User: A glutamate ringed by basic antibody side chains marks this site on the target, a MafI family immunity protein from Streptomyces.

The target sequence is: MQPTESPDALLRSTTENIARRASEQNHYSASLGSILELIDNDEVELALDELARVVEYFRIPILRSEYDRLATVATLLDSMDSLTETGIHRFITA

The starting antibody Fv is: VH: QVQLVQSGAEVKKPGSSVKVSCKASGYTFTIIKDSWVRQAPGQGLEYLGIIYPNLGYINYNEKFKGRVTITADKSTSTAYMELSSLRSEDTAVYYCARGVQYSPTTSSWFQVWGQGTMVTVSS VL: DVVMTQSPLSLPVTLGQPASISCRSSQSLPSRSAKKRLYWFQQRPGQSPRRLIYKLSNRDSGVPDRFSGSGSGTDFTLKISRVEAEDVGVYYCMQRKPGLATFGQGTKLEIK

Co-folded model of the target and the binder:
Amino acid sequence: MQPTESPDALLRSTTENIARRASEQNHYSASLGSILELIDNDEVELALDELARVVEYFRIPILRSEYDRLATVATLLDSMDSLTETGIHRFITA
Amino acid sequence: QVQLVQSGAEVKKPGSSVKVSCKASGYTFTIIKDSWVRQAPGQGLEYLGIIYPNLGYINYNEKFKGRVTITADKSTSTAYMELSSLRSEDTAVYYCARGVQYSPTTSSWFQVWGQGTMVTVSS
Amino acid sequence: DVVMTQSPLSLPVTLGQPASISCRSSQSLPSRSAKKRLYWFQQRPGQSPRRLIYKLSNRDSGVPDRFSGSGSGTDFTLKISRVEAEDVGVYYCMQRKPGLATFGQGTKLEIK
């Protein structure tokens, strides 16, 4: 069995994937940048919370693969409530 | 209700290895996480490491890296901790602890504990 | 490298009186982080440890409401509003990070 990426790496790459689809004119681009800063400052648990809130507030479309990576991060951090309380599974695009 | 049953007490010579088992009983579900903690006589708790078997994630306290190996057998709900190159200061009770069911309203860190396994290292 | 320092190390208390156990982190924890990272454990004589408080202030199942946890920054506290005989034991704070846990050295609560 291969080792999984760290929670920090998983959250960073997932946030970057979501940010790549964002237009520079979207209001949430700055919020995604702030989340990356939280990760860089060893605040990965807060970064997960903030990403979930940002996705919920702005109704940001997310891929199934991105949700699955966020669920993996949430499991490793024992913070699945960040995802369930915001209901971000609703924003998965088919 | 999940109970964690650990293997029996061991007496070991310096330089040898010990492998302690931790098995869930009376319940069949996947090990979410299994972690290991030790307690030297009269001392506090010291963390050794953790395995998330379904995620393939393992991490060790840096103090024990190179000497500790944690593994899991999901089919038998059993986890193992092996400590090599034993020294007298490794004499301690070794505990396993698990998260047994994820819940958004609780935490799986150290949710259920085994009874402990005394490992004595002496010449 | 986080260090968790408890005080006092020994806490004699009269039955029915309050008790307070302090835990200090070598690194500051903002309130949000503490709500995910800070835990308390109880170890009664001759028993395995038992989780008492998870995620700063949440009592585990079966833990009486006389136990409460609080704090932020570097300072965290476990309070027992009225100590009972069954509360005798050693109490540990713990901070978790991904894949890691760091315990305080413990506070032994005794009845005078």

How do they fit together?

Model: That residue is the target's Glu45, part of an acidic surface with Asp42, Glu43, Asp49 and Asp78 that faces the lysines and arginines of VL. Nearby, CDR-H2 of VH rests on the target's Thr72, Thr75 and Leu76. Numbering is sequential along each chain. All structures here, and whether each swap helps or hurts binding, are predictions that no measurement has checked. Each mutant is compared with the parent, meaning the best design so far.

User: What happens with VL p.Lys36Arg and p.Arg37Gln together?

Model: Both lie in CDR-L1. Lys36 rests against target Glu45, forms a salt bridge with Asp49 and hydrogen-bonds to Ser79, while Arg37 pairs with target Glu45 and bonds to the backbone of Asp42. The mutant ranks worse, and its pose is uncertain. Removing a positive charge beside Glu45 is a plausible cost, but either swap could be responsible.

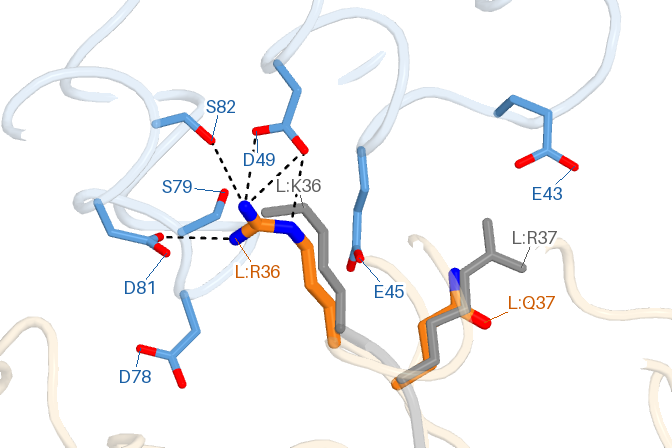
VL p.Lys36Arg and p.Arg37Gln near target Glu45, Asp49 and Ser79, with old side chains gray, new ones orange and target residues blue. In every panel, a dashed line is a polar contact in that particular model; the description keeps to bonds found in a majority of the models.

User: And VL p.Lys36Arg alone?

Model: This keeps a positive charge where the lysine meets target Glu45, Asp49 and Ser79. The swap is computed to be unfavorable. No reliable pose shows why, though arginine's broader tip may fit this spot less well.

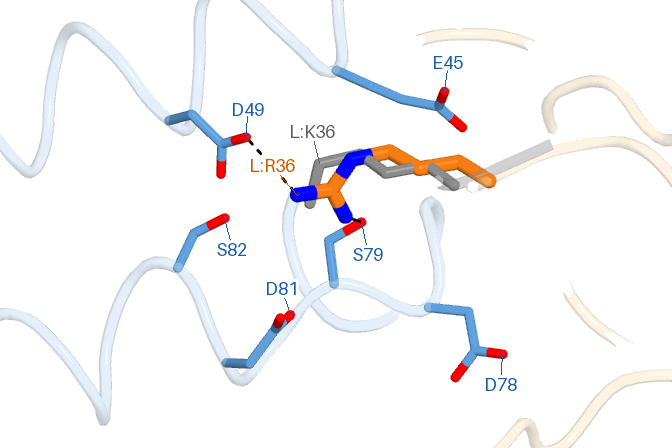
VL p.Lys36Arg beside target Glu45, Asp49 and Ser79.

User: What about VH p.Tyr57Ser with VL p.Arg37Gln?

Model: VH Tyr57, in CDR-H2, lies against target Leu76, and VL Arg37 engages target Asp42 and Glu45. This mutant ranks far worse and cannot be placed with confidence. It probably gives up both hydrophobic cover and a charge pair, with each swap's share unknown.

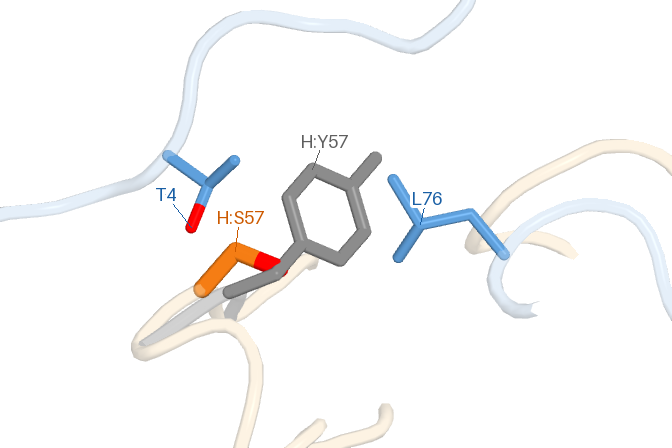
VH p.Tyr57Ser, laid onto the parent's pose, with target Thr4 and Leu76.

User: How does VL p.Arg96Tyr fare?

Model: From CDR-L3, Arg96 makes a salt bridge to target Glu45 and a hydrogen bond to the backbone of Leu77. Replacing it is computed to be strongly unfavorable. The new contacts are uncertain, but a neutral, rigid ring is unlikely to reproduce that link between an acid and a backbone carbonyl.

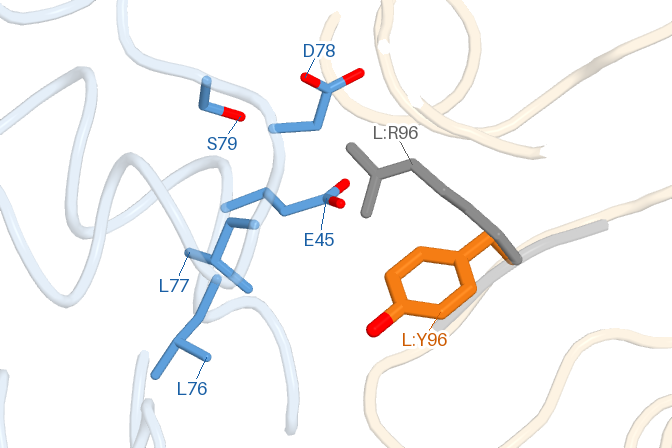
VL p.Arg96Tyr among target Glu45, Leu76 and Leu77.

User: What does VH p.Leu55Asp do?

Model: Leu55, in CDR-H2, nestles against target Thr72, Thr75 and Leu76, and its backbone bonds to Thr4. The aspartate version ranks worse, with no dependable pose. Burying a carboxylate on this largely nonpolar patch would likely mean shedding water with little in return.

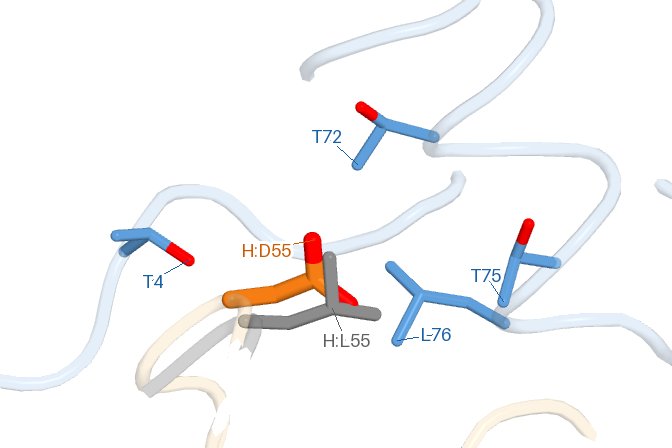
VH p.Leu55Asp with target Thr4, Thr72, Thr75 and Leu76.

User: Suppose VL takes p.Lys36Tyr and p.Lys55Asn?

Model: Lys36 touches target Glu45, Asp49 and Ser79, and Lys55, in CDR-L2, bonds to the backbone of target Asp78. Together the swaps rank far worse. The pose is unresolved, but stripping positive charge from loops facing an acidic surface is a likely cause. Neither swap is tested alone.

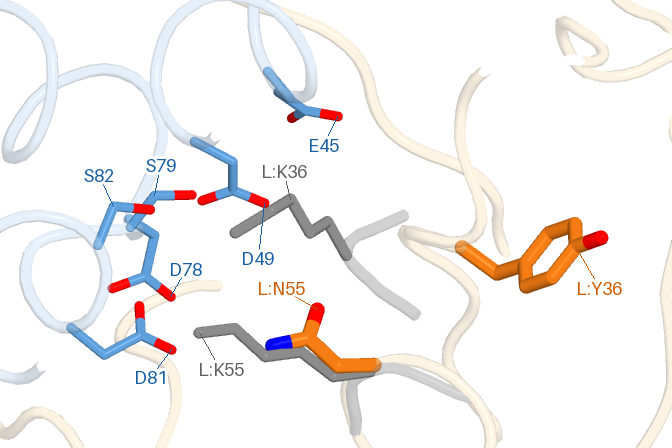
VL p.Lys36Tyr and p.Lys55Asn, laid onto the parent's pose, near target Glu45, Asp49 and Asp78.

User: What about VL p.Gly99Thr?

Model: Gly99, in CDR-L3, has no lasting contact with the target. The swap is computed to be favorable, and this mutant becomes the parent. Thr99 reaches target Leu76, probably adding cover that glycine cannot supply. Elsewhere, target Pro7 trades VL Pro98 for VH Tyr57, VL Arg37 settles against target Glu45, and VL Lys36 exchanges its bond to target Ser79 for a salt bridge with Asp81.

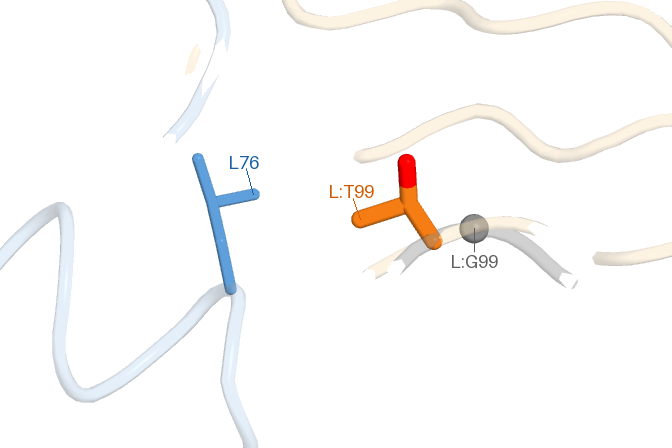
VL p.Gly99Thr beside target Leu76.

User: And VH p.Trp109Tyr?

Model: In the parent, this CDR-H3 tryptophan leans on target Asp78. The mutant ranks worse. Tyrosine only grazes Asp78, and VL Thr99 loses contact with target Leu76, suggesting that the larger ring fills space and helps seat the neighboring loop.

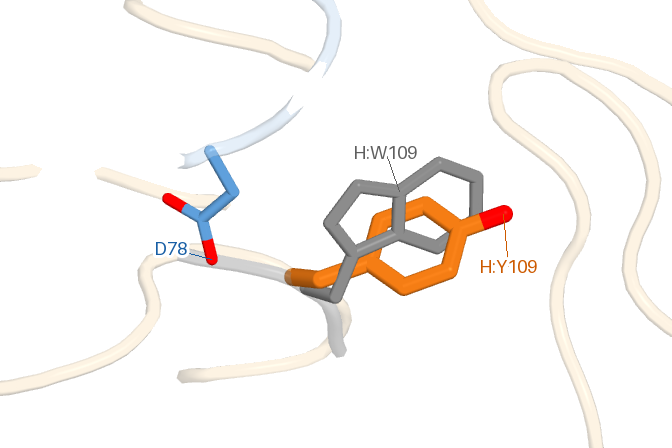
VH p.Trp109Tyr beside target Asp78.

User: How does VL p.Ser33Asp compare?

Model: Ser33, in CDR-L1, hydrogen-bonds to target Glu43. Aspartate here is computed to be unfavorable. It brings a negative charge close to target Glu43 and Glu45, so repulsion is the likely reason. VL Lys36 also shifts its salt bridge from target Asp81 to Asp49.

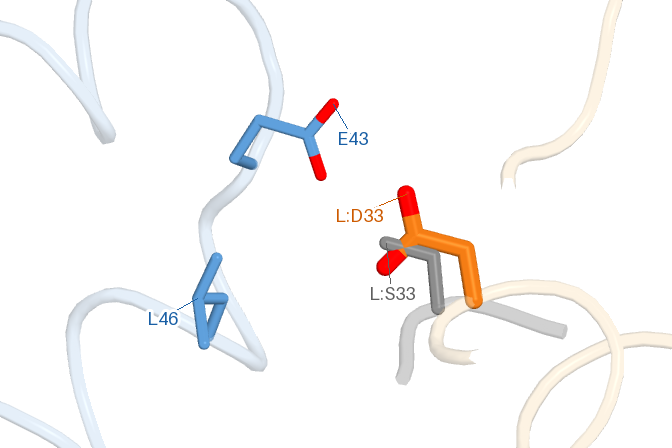
VL p.Ser33Asp near target Glu43 and Leu46.

User: What comes of VH p.Gly56His with p.Pro104Glu?

Model: Gly56, in CDR-H2, just brushes target Gln2 and Thr4, while Pro104, in CDR-H3, rests on target Met80. The pair ranks better, and both swaps pass into the new parent. His56 lies against target Met1 and makes a backbone-to-backbone hydrogen bond with Thr4. Glu104 touches target Thr84, and VL Lys36 loses its bridge to target Asp81. A firmer hold on the target's N-terminus may explain the gain, though this mutant cannot separate the swaps.

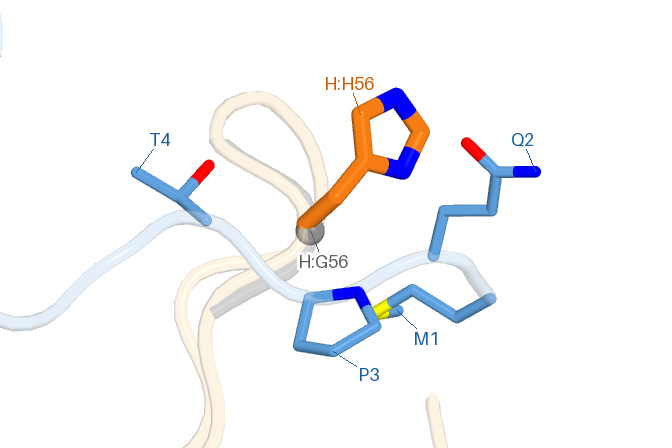
VH p.Gly56His alongside target Met1, Gln2, Pro3 and Thr4.

User: What about VH p.His56Gly with p.Tyr102Pro?

Model: His56 has those contacts with target Met1 and Thr4, and Tyr102, in CDR-H3, sits on target Met80. The combination is computed to be unfavorable. Gly56 scarcely reaches Thr4, Pro102 makes no persistent contact, and VH Tyr57 leaves target Pro7. Lost packing in either loop could account for the result.

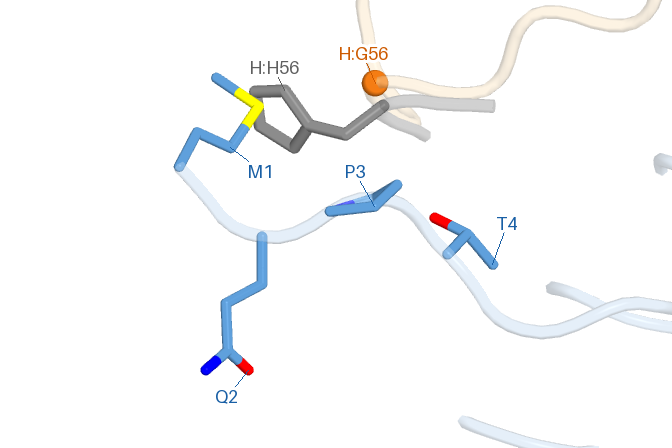
VH p.His56Gly alongside target Met1, Gln2, Pro3 and Thr4.

User: And VH p.Leu55Ser?

Model: The leucine still covers target Thr72, Thr75 and Leu76, with its backbone bonded to Thr4. This mutant ranks far worse. Serine only skims Thr4, Thr72 and Leu76, while VH His56 loses its bond to Thr4 and VL Thr99 parts from Leu76. VH Tyr52 gains a bond to the Leu76 backbone and VH Tyr57 meets target Glu5 and Ser6, apparently without compensating. Taken with the aspartate result, this suggests the position needs nonpolar bulk.

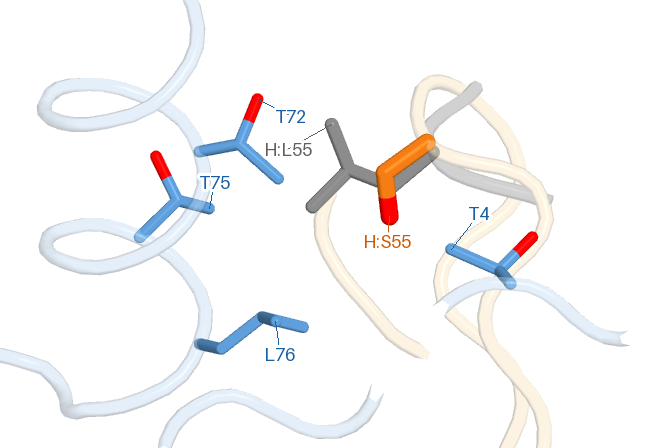
VH p.Leu55Ser with target Thr4, Thr72, Thr75 and Leu76.

User: How do VH p.Tyr57Asp and VL p.Arg37Tyr fare together?

Model: VH Tyr57 now spans target Thr4, Pro7 and Leu76. VL Arg37 bonds to the backbone of target Asp42 and lies along Glu45, forming a salt bridge with it. The pair is computed to be strongly unfavorable, and no trustworthy pose emerges. As with the earlier mutant at these positions, losing both an aromatic ring and a positive charge probably matters, but their effects remain entangled.

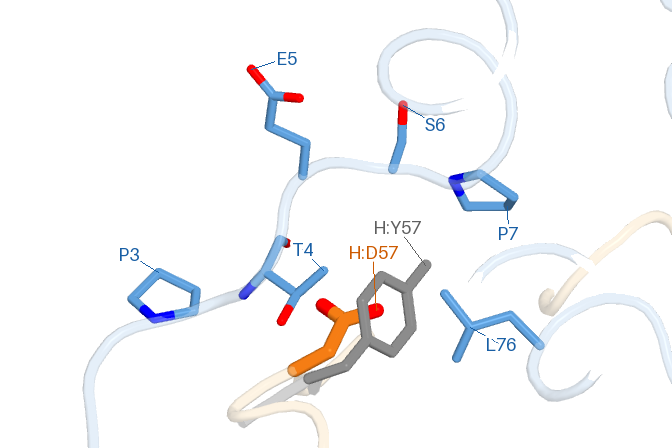
VH p.Tyr57Asp, laid onto the parent's pose, near target Thr4, Pro7 and Leu76.

User: What does VH p.Glu104Ser do?

Model: Glu104 rests against target Thr84. The mutant ranks about the same, so the parent keeps glutamate. Ser104 has no stable contact, and VL Lys36 picks up a salt bridge with target Asp49. The glutamate side chain thus seems dispensable. That points toward VH His56 in the earlier paired gain, although removing the proline may also have helped.

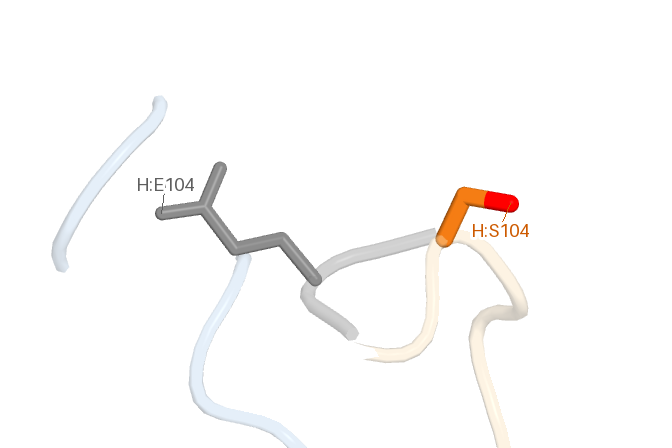
VH p.Glu104Ser, with the parent laid onto the mutant's pose and no target residue near enough to draw.

User: And VL p.Ser33Leu?

Model: This replaces the serine that hydrogen-bonds to target Glu43. The swap is computed to be favorable and is carried forward. Leu33 lies across target Glu43, Glu45 and Leu46. VH Tyr57 adds contact with target Glu5 and VL Lys36 bridges to target Asp49, while VL Pro30 leaves target Glu43. Glutamates have nonpolar stems, and leucine probably covers these along with Leu46, free of the repulsion that aspartate would meet.

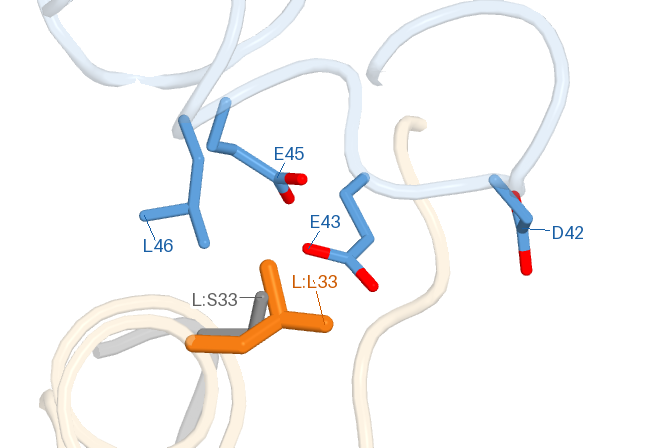
VL p.Ser33Leu among target Asp42, Glu43, Glu45 and Leu46.

User: Which design ranks best overall?

Model: The one carrying VH p.Gly56His and p.Pro104Glu with VL p.Ser33Leu and p.Gly99Thr. It ranks far better than the start, and its interface is predicted with confidence.

Its sequence is: VH: QVQLVQSGAEVKKPGSSVKVSCKASGYTFTIIKDSWVRQAPGQGLEYLGIIYPNLHYINYNEKFKGRVTITADKSTSTAYMELSSLRSEDTAVYYCARGVQYSETTSSWFQVWGQGTMVTVSS VL: DVVMTQSPLSLPVTLGQPASISCRSSQSLPSRLAKKRLYWFQQRPGQSPRRLIYKLSNRDSGVPDRFSGSGSGTDFTLKISRVEAEDVGVYYCMQRKPTLATFGQGTKLEIK

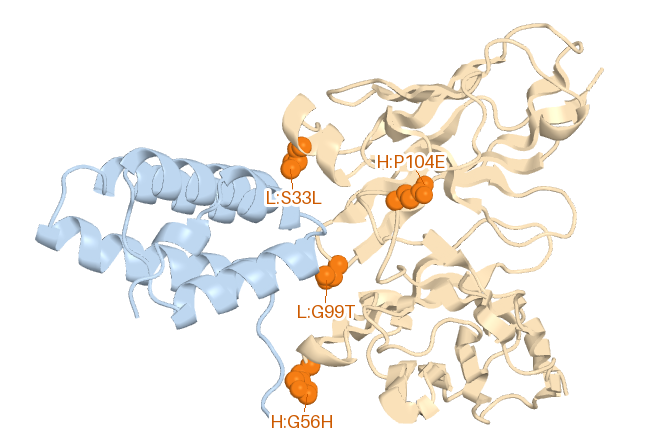
The whole final complex, with the target pale blue, the binder pale orange and side chains that differ from the start as orange spheres.

User: So what does this target want from a binder?

Model: The predictions favor positive side chains facing its acids: VL Arg37 and Arg96 at target Glu45, VL Lys36 at Asp49, VL Lys55 at Asp78 and VL Lys97 at Asp42. Single swaps support Arg96 and Lys36, where even arginine ranks worse. Arg37 and Lys55 change only alongside other swaps, and the case for Lys97 rests on contacts alone.

They also favor nonpolar cover around target Leu76, from VH Leu55 and VL Thr99, with the rings of VH Tyr52 and Tyr57 alongside. Leucine suits VL position 33 beside target Leu46, tryptophan suits VH position 109 against target Asp78, and VH His56 probably helps at the target's N-terminus. VH position 104 accepts glutamate or serine about equally.

The predictions weigh against an acid at VL position 33, a small polar or acidic residue at VH position 55, a smaller ring at VH position 109, and removing the positive charges around target Glu45.